# Fitting an antibody to a copper-binding protein

How does an antibody grip a surface where oily and charged groups sit side by side? The site on this target, a copper-binding protein from Pseudomonadota, mixes methionines and lysines along its strands, beside a loop with acidic residues and prolines. A binder has to cover the nonpolar patches without burying polar groups that have no partner.

The target sequence is: MNRWIAALTLATSAVLAAAPAQAQSTDAEVMKIDKPQQKITLKHGEIKNLDMPPMTMVFRVQDAGMLDAVKVGDKVKFDADKVGGQYTVTKLAPAR

The starting antibody Fv is: VH: EVTLKESGPALVKPTQTLTLTCTFSGFSLSSSSSVFGWIRQPPGKALEWLANILSSDKKFYNPSLKNRLTISKDTSKNQVVLTMTNMDPVDTATYYCARTTFSPPDVWGQGTMVTVSS VL: DIQMTQSPSSLSASVGDRVTITCLASEDIDETLAWYQQKPGKAPKLLIYAAEFLESGVPSRFSGSGSGTDYTLTISSLQPEDFATYYCQQLVSNLRTFGGGTKVEIK

In silico complex, binder last:
């Protein structure tokens, strides 16, 4: 196995990791949490990577554990993407 | 108080280009993160969304109207402009402009009636 | 395209009646739905956003519910000022499709 192939793979991964900087965190307020269905309703600012205006909408969560760290009324920062045709929260954290 | 007012011709001949202007009062377009859009309503019929323009200047158009629509902002005049080409009698409608901040369109203009007739 | 089928297209009711209006979406819209009231010669007025949240200044007799493809607007006790046409709108796609409307008339 060539060590150069592994190094090129890591460099490619670093380039792909730089792409998350373009999926900027978005500010939102938590309006509703549905843990059984793994959904969260966010009153959010513009989501640039989805060309989505400020609005209130329902998102699926990629990791059910995300919902344990937030509650209704919280100010949060989040990332979202379309996963399997569904608008999905991929990162979620309390805002300071 | 934020208000929106549509202006443009009341009568347009078939094949002509319609230009509508939405003028904002009580609000500055240059300092806004709002989304602006155009909706129309033929007499006695349902509302139809036409176009929107995001704070990023990204634009979205109703695909059933394909390349007939252009939306733009003029921040120096505090205006949003819609252009619609190749007008047809079926395009006769009241045209509304609207603003969205954190919900569906929450501020609407009063609308302007556009008749397309020979 | 997401189609919104609104029913009934019209209804007659008396002051004090409970009124229910439905919208069916052609696919799951994940509660990304608004309800509007429109009076003749006037622009639409937003009532409900995200299927269930009341817009500021809207009376509490209005409520929204539903999930998936099925959504409902309810007026718990109809008032004289509520005779109008009501529209739903999906906002999950950039088309932002409206329903065909429901005209609520005096009985």
């Amino acid at each position: 196995m060539n060590r150069w192939i592994a190094a090129l793979t890591l460099a490619t991964s670093a380039v792909l990791a730089a792409a998350p900087a373009q999926a900027q965190s978005t500010d939102a307020e938590v309006m509703k949490i549905d843990k059984p269905q793994q959904k969260i309703t966010l009153k959010h600012g513009e989501i640039k990577n989805l060309d989505m205006p400020p609005m209130t909408m329902v998102f699926r969560v990629q990791d059910a554990g995300m919902l344990d760290a937030v509650k209704v009324g919280d100010k949060v920062k989040f990332d979202a993407d379309k996963v399997g045709g569904q608008y999905t929260v991929t990162k979620l954290a309390p805002a300071r | 108080e934020v208000t929106l007012k549509e202006s443009g011709p009341a009568l347009v001949k078939p094949t002509q280009t319609l230009t509508l202007t939405c003028t904002f009062s009580g609000f500055s377009l240059s300092s806004s993160s709002s989304v602006f859009g155009w909706i129309r309503q033929p007499p006695g019929k349902a509302l139809e969304w036409l176009a929107n323009i995001l704070s990023s200047d990204k634009k979205f158009y109703n695909p059933s109207l394909k390349n007939r629509l252009t939306i733009s902002k003029d921040t120096s005049k505090n205006q949003v402009v819609l252009t619609m080409t190749n007008m047809d009698p079926v395009d006769t409608a009241t045209y509304y402009c609207a603003r969205t901040t954190f919900s569906p369109p929450d501020v609407w203009g009063q609308g302007t009636m556009v008749t397309v007739s020979s | 395209d997401i189609q919104m089928t609104q029913s009934p297209s019209s209804l007659s009711a008396s002051v004090g009646d409970r009124v229910t209006i439905t919208c069916l979406a052609s696919e799951d819209i994940d509660e990304t739905l608004a309800w509007y009231q429109q009076k003749p010669g006037k622009a639409p007025k937003l009532l409900i956003y995200a299927a269930e949240f009341l817009e500021s200044g809207v009376p509490s007799r209005f409520s929204g519910s539903g999930s998936g493809t099925d959504y409902t607007l309810t007026i718990s006790s109809l008032q004289p000022e509520d005779f109008a046409t009501y529209y739903c709108q999906q906002l999950v796609s950039n088309l932002r499709t409206f329903g065909g409307g429901t005209k609520v008339e005096i009985k």

HC and LC mark the antibody's heavy and light chains, each numbered sequentially rather than by an antibody scheme. Every structure and outcome here is a computed prediction, with nothing measured in an assay. Each round makes substitutions in the parent sequence, meaning the best design so far.

## Round 1: LC F53T

LC F53, in CDR-L2, rests against target M31 and T41. Is predicted binding preserved, improved or reduced following F53T?

It is reduced. Threonine finds no steady partner, and nearby LC A50 loses target T56. The small polar side chain probably cannot cover the patch that the ring does.

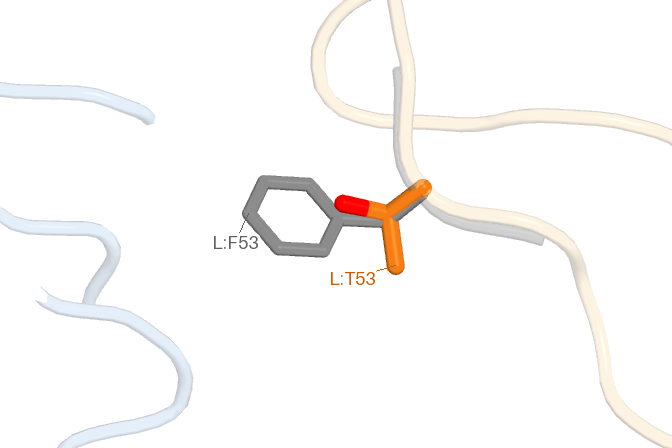
LC F53T, with the old binder laid onto the new pose, the old side chain gray and the new one orange; target residues, blue in close-ups, are out of range here. These views use one predicted model apiece and draw its polar contacts as dashes; the text follows the consensus of the predictions, so the two can differ.

## Round 2: HC V35G

In CDR-H1, HC V35 touches target P53. Does V35G lose or gain predicted affinity?

Neither, so the parent sequence stays. Glycine gives up the contact while HC L54 picks up target E46, suggesting that the valine's contribution is small or easily offset.

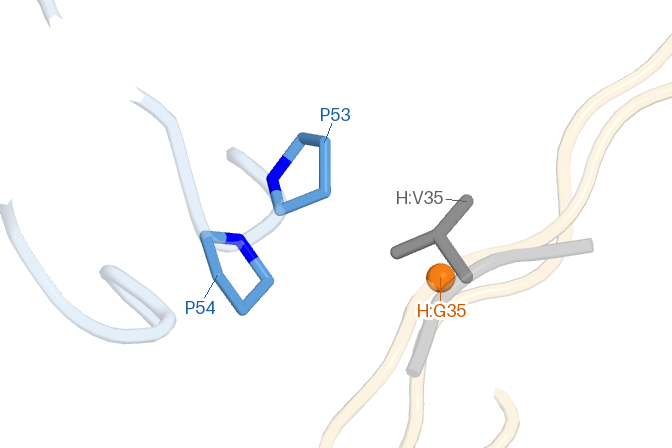
HC V35G with target P53 and P54.

## Round 3: LC D30N

LC D30, in CDR-L1, forms salt bridges with target K39 and R60. What is the expected affinity change for D30N?

An increase, and D30N joins the parent sequence. Asparagine trades the salt bridges for packing against target M57 and V58 and a hydrogen bond to the V58 backbone. A neutral amide can donate hydrogen bonds and is easier to bury than a carboxylate, which may suit this nonpolar stretch.

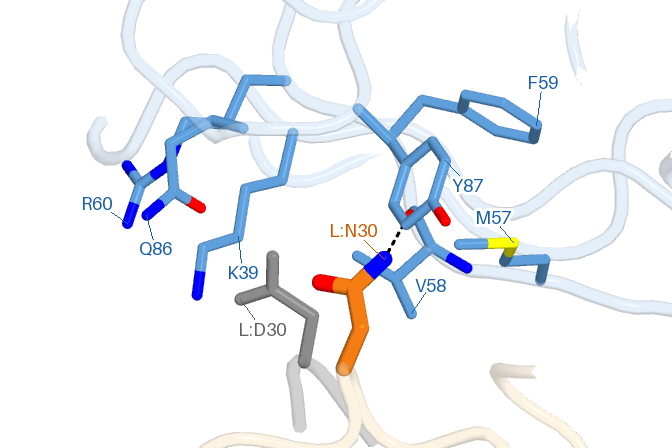
LC D30N among target residues including K39, M57, V58 and R60.

## Round 4: HC F102Y/LC N30V

HC F102, in CDR-H3, lies against target K43, H44 and P54, while LC N30 holds target M57 and V58. With tyrosine and valine in their respective places, does modelled binding drop?

Yes, sharply. The tyrosine loses H44, and the valine keeps only packing on V58, without the backbone hydrogen bond. Either loss could matter, and the pair is discarded.

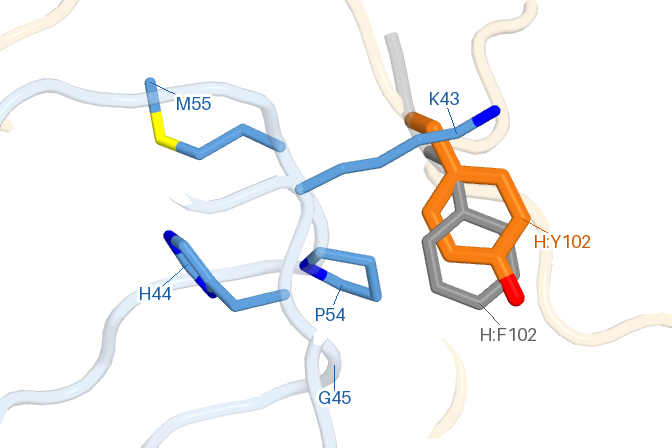
HC F102Y with target K43, H44, G45, P54 and M55.

## Round 5: HC S33P/LC T32D

HC S33 in CDR-H1 grazes target P54, and LC T32 in CDR-L1 skims target M55, T56 and M57. Do proline at the first and aspartate at the second preserve, improve or reduce predicted binding?

They reduce it. Proline still only grazes P54, while aspartate settles against M57. A charge beside methionine may be costly, though proline could also strain its loop.

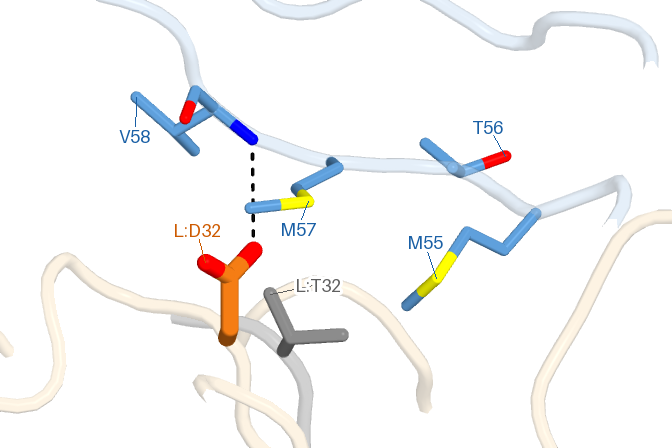
LC T32D with target M55, T56, M57 and V58.

## Round 6: LC A50L

LC A50, in CDR-L2, sits against target T56. Does the model have A50L losing or gaining affinity?

It loses affinity in the model. Leucine still touches T56, but LC Y49 loses that residue, LC N30 stops packing on target V58, and HC F102 loses target H44. New contacts elsewhere apparently fail to compensate, so the extra bulk may be disturbing a close fit.

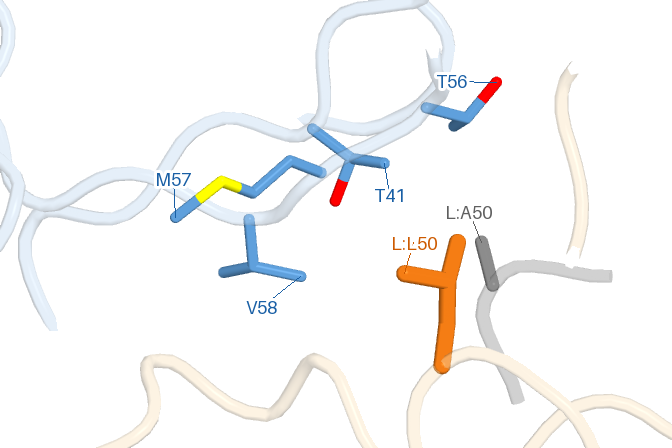
LC A50L with target T41, T56, M57 and V58.

## Round 7: LC T32Y

LC T32 makes only glancing contact with target M55, T56 and M57. What affinity change should we expect from a tyrosine here?

A predicted decrease. Tyrosine reaches target M57, V58 and Y87 and hydrogen-bonds to the V58 backbone, while HC F102 loses target H44. The richer local contacts do not explain the result, though accommodating the ring may cost something elsewhere.

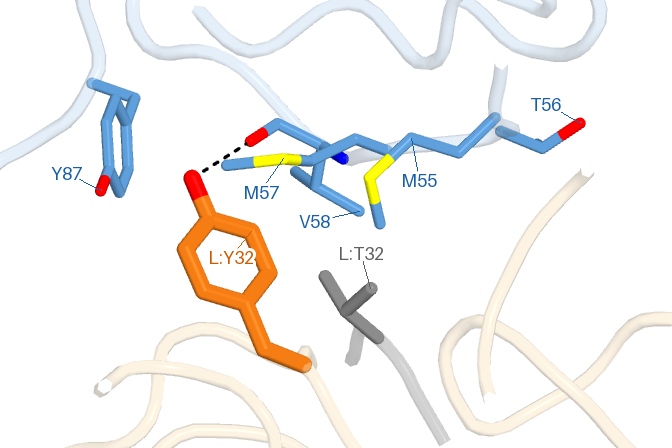
LC T32Y with target M55, T56, M57, V58 and Y87.

## Round 8: LC F53S

The ring of LC F53 still covers target M31 and T41. Does computed binding drop with serine in its place?

Yes, by a large margin. Serine makes no lasting contact, the antibody shifts on the target, and packing against target D51, H44 and V58 is lost. Together with F53T, this suggests that the ring helps anchor the whole pose.

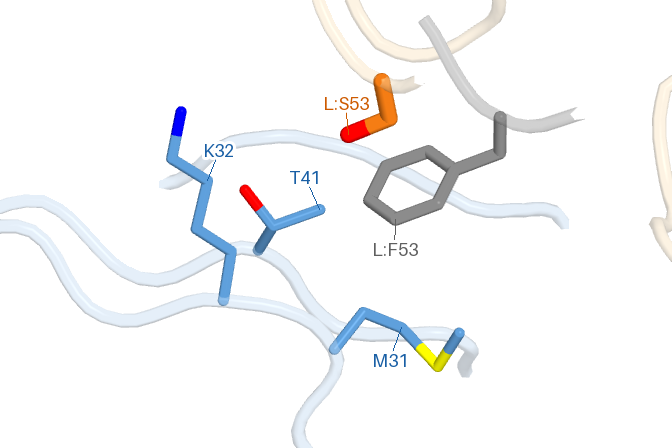
LC F53S with target M31, K32 and T41.

## Round 9: LC V92F

In the parent sequence, LC V92 of CDR-L3 only brushes target M57 and Y87. Is modelled binding preserved, improved or reduced by V92F?

It is improved, and V92F is carried forward. Phenylalanine packs against Y87, although LC N30 no longer packs on target V58. The larger hydrophobic side chain probably closes a gap that valine leaves.

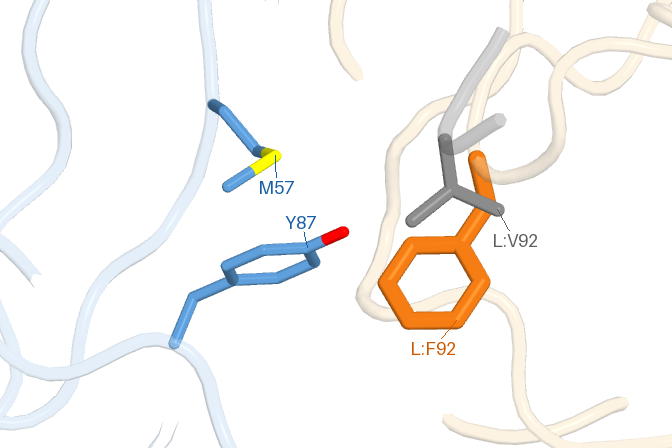
LC V92F with target M57 and Y87.

## Round 10: LC T32V

LC T32 now lightly touches target M55 and M57. Does valine, with a methyl in place of the hydroxyl, lose or gain predicted affinity?

It loses. Valine packs against both methionines and LC N30 gains contact with M57, so the contacts offer no clear explanation. Perhaps the hydroxyl helps by interacting with water or supporting its own loop.

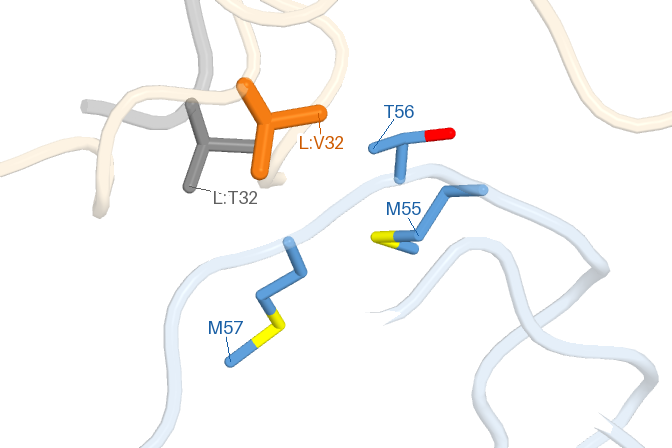
LC T32V with target M55, T56 and M57.

## Round 11: HC F60Y/LC E31D

HC F60, in CDR-H2, leans on target D51 and P53, and LC E31, in CDR-L1, on target V58. What is the expected affinity change for F60Y/E31D?

A large decrease. Tyrosine keeps D51 but loses P53, and aspartate still touches V58. The shorter acid may hold its charge too near that nonpolar residue, but this round cannot separate the two substitutions.

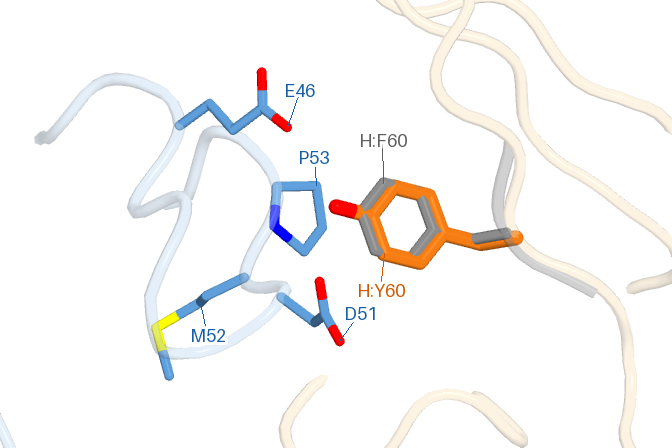
HC F60Y with target E46, D51, M52 and P53.

## Round 12: LC F92I

LC F92 rests on target Y87. Does predicted binding drop when it becomes isoleucine?

No, it holds steady, and the parent sequence keeps phenylalanine. Isoleucine touches both M57 and Y87 of the target, and hydrogen bonds appear elsewhere, to target E46 and the D51 backbone. Hydrophobic reach seems to matter more here than aromaticity.

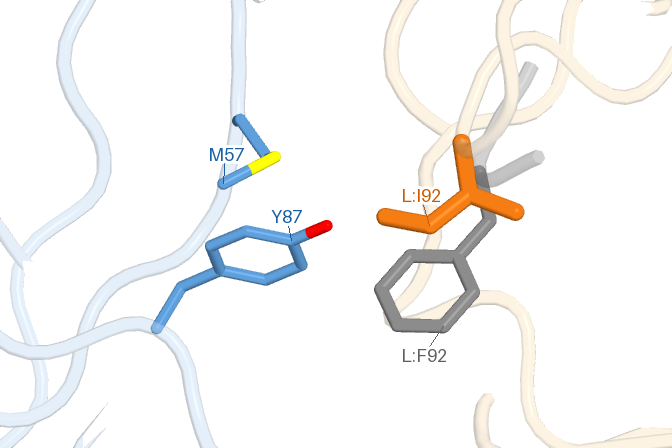
LC F92I with target M57 and Y87.

## Round 13: HC F60N/LC T32F

HC F60 covers target D51 and P53, while LC T32 sits at the fringe of target M55 and M57. Is computed binding preserved, improved or reduced following F60N/T32F?

It is greatly reduced. The antibody cannot be placed reliably on the target, so there are no new contacts to interpret. Removing one ring, crowding in another, or both could be responsible.

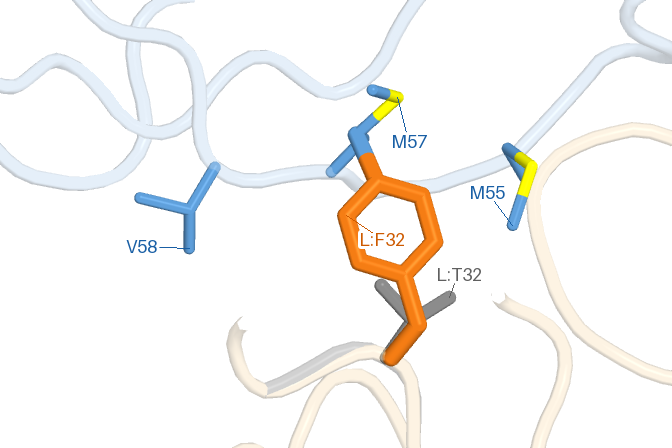
LC T32F with target M55, M57 and V58.

## Round 14: HC F60Y/S103G

HC F60 contacts target D51 and P53, and HC S103, in CDR-H3, just reaches target M55. With tyrosine and glycine at these positions, is affinity predicted to be lost or gained?

It is gained, and both substitutions enter the parent sequence. Tyrosine keeps both contacts and adds a hydrogen bond to D51. Glycine forms a backbone-to-backbone hydrogen bond with target P54, perhaps helped by its flexibility. Next door, HC F102 gains M55 while giving up P54 and a backbone hydrogen bond to target T56. Neither substitution can take sole credit, and the contrast with round 11 shows that what accompanies F60Y matters.

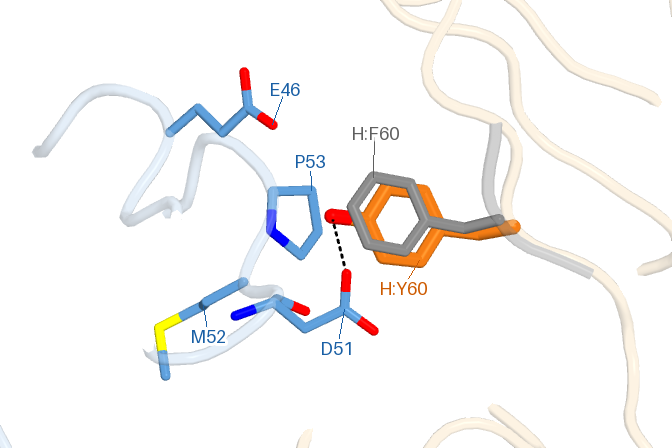
HC F60Y beside target E46, D51, M52 and P53.

## Round 15: HC L54Y/S56N

In CDR-H2, HC L54 lies against target E46 and P54, and HC S56 grazes E46. What affinity change is expected for L54Y/S56N?

A decrease. Tyrosine moves to target P53, and asparagine only skims target E46 and D51. HC Y60 stops packing on D51 and P53, and HC V35 loses P54. The two tyrosines may compete for the same loop, though asparagine could share the blame.

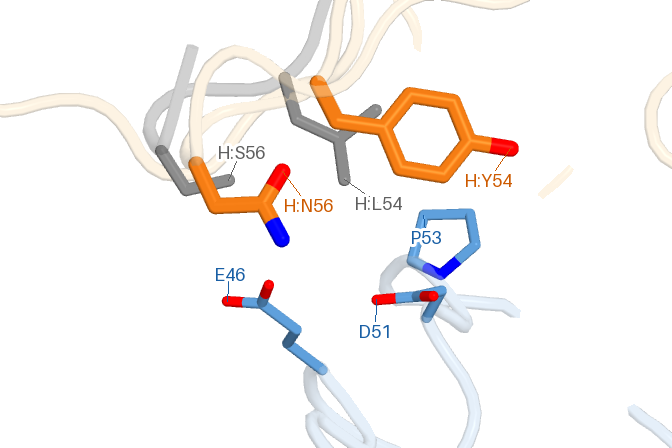
HC L54Y/S56N, with the old binder laid onto the new pose, beside target E46, D51 and P53.

## Round 16: LC T32V

In the updated parent sequence, LC T32 lightly touches target M55, T56 and M57. Does modelled binding drop with valine in this setting?

Yes, steeply. Valine again packs against both methionines, and HC F102 loses M55. Competition for M55 might deepen the penalty, although it would not account for round 10.

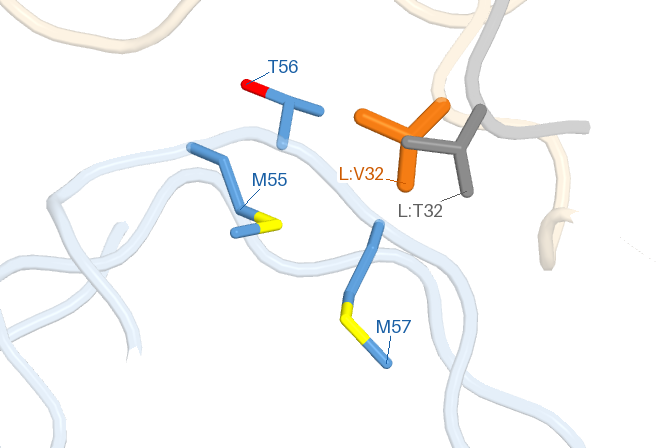
LC T32V beside target M55, T56 and M57.

## The resulting design

The best design comes from round 14 and carries HC F60Y/S103G and LC D30N/V92F. Its predicted binding is far better than that of the starting antibody, and its interface is modelled with confidence.

Its sequence is: VH: EVTLKESGPALVKPTQTLTLTCTFSGFSLSSSSSVFGWIRQPPGKALEWLANILSSDKKYYNPSLKNRLTISKDTSKNQVVLTMTNMDPVDTATYYCARTTFGPPDVWGQGTMVTVSS VL: DIQMTQSPSSLSASVGDRVTITCLASEDINETLAWYQQKPGKAPKLLIYAAEFLESGVPSRFSGSGSGTDYTLTISSLQPEDFATYYCQQLFSNLRTFGGGTKVEIK

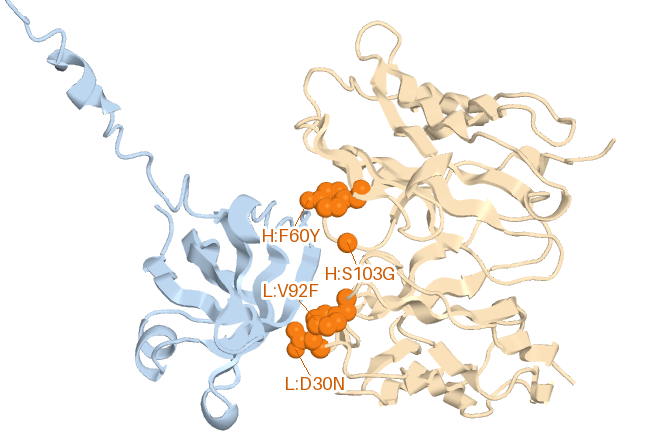
The whole final complex, with the target pale blue, the binder pale orange and the side chains that differ from the start as orange spheres.

## What this target wants

Along the target's strands, the predictions favor a phenylalanine at LC 53 over target M31 and T41, and a sizeable hydrophobe at LC 92, phenylalanine or isoleucine, against target Y87. At LC 30 they prefer a neutral amide bonded to the target V58 backbone over a salt-bridging aspartate. Alanine suits LC 50, beside target T56. LC Y49 and E52 add polar contacts to target K43 and K32, respectively, though neither is varied.

Around the target's loop, the favored design combines tyrosine at HC 60 with glycine at HC 103, hydrogen-bonding to target D51 and the P54 backbone. It retains HC F102 against target K43, H44 and M55, HC L54 against target E46 and P54, and the salt bridge from HC K58 to target D51.

The predictions argue against small polar residues at LC 53, leucine's bulk at LC 50, and replacing LC T32, where every substitution tried, alone or paired, fares worse. Several of those add contacts, so touching more of this target is no guarantee of better predicted binding.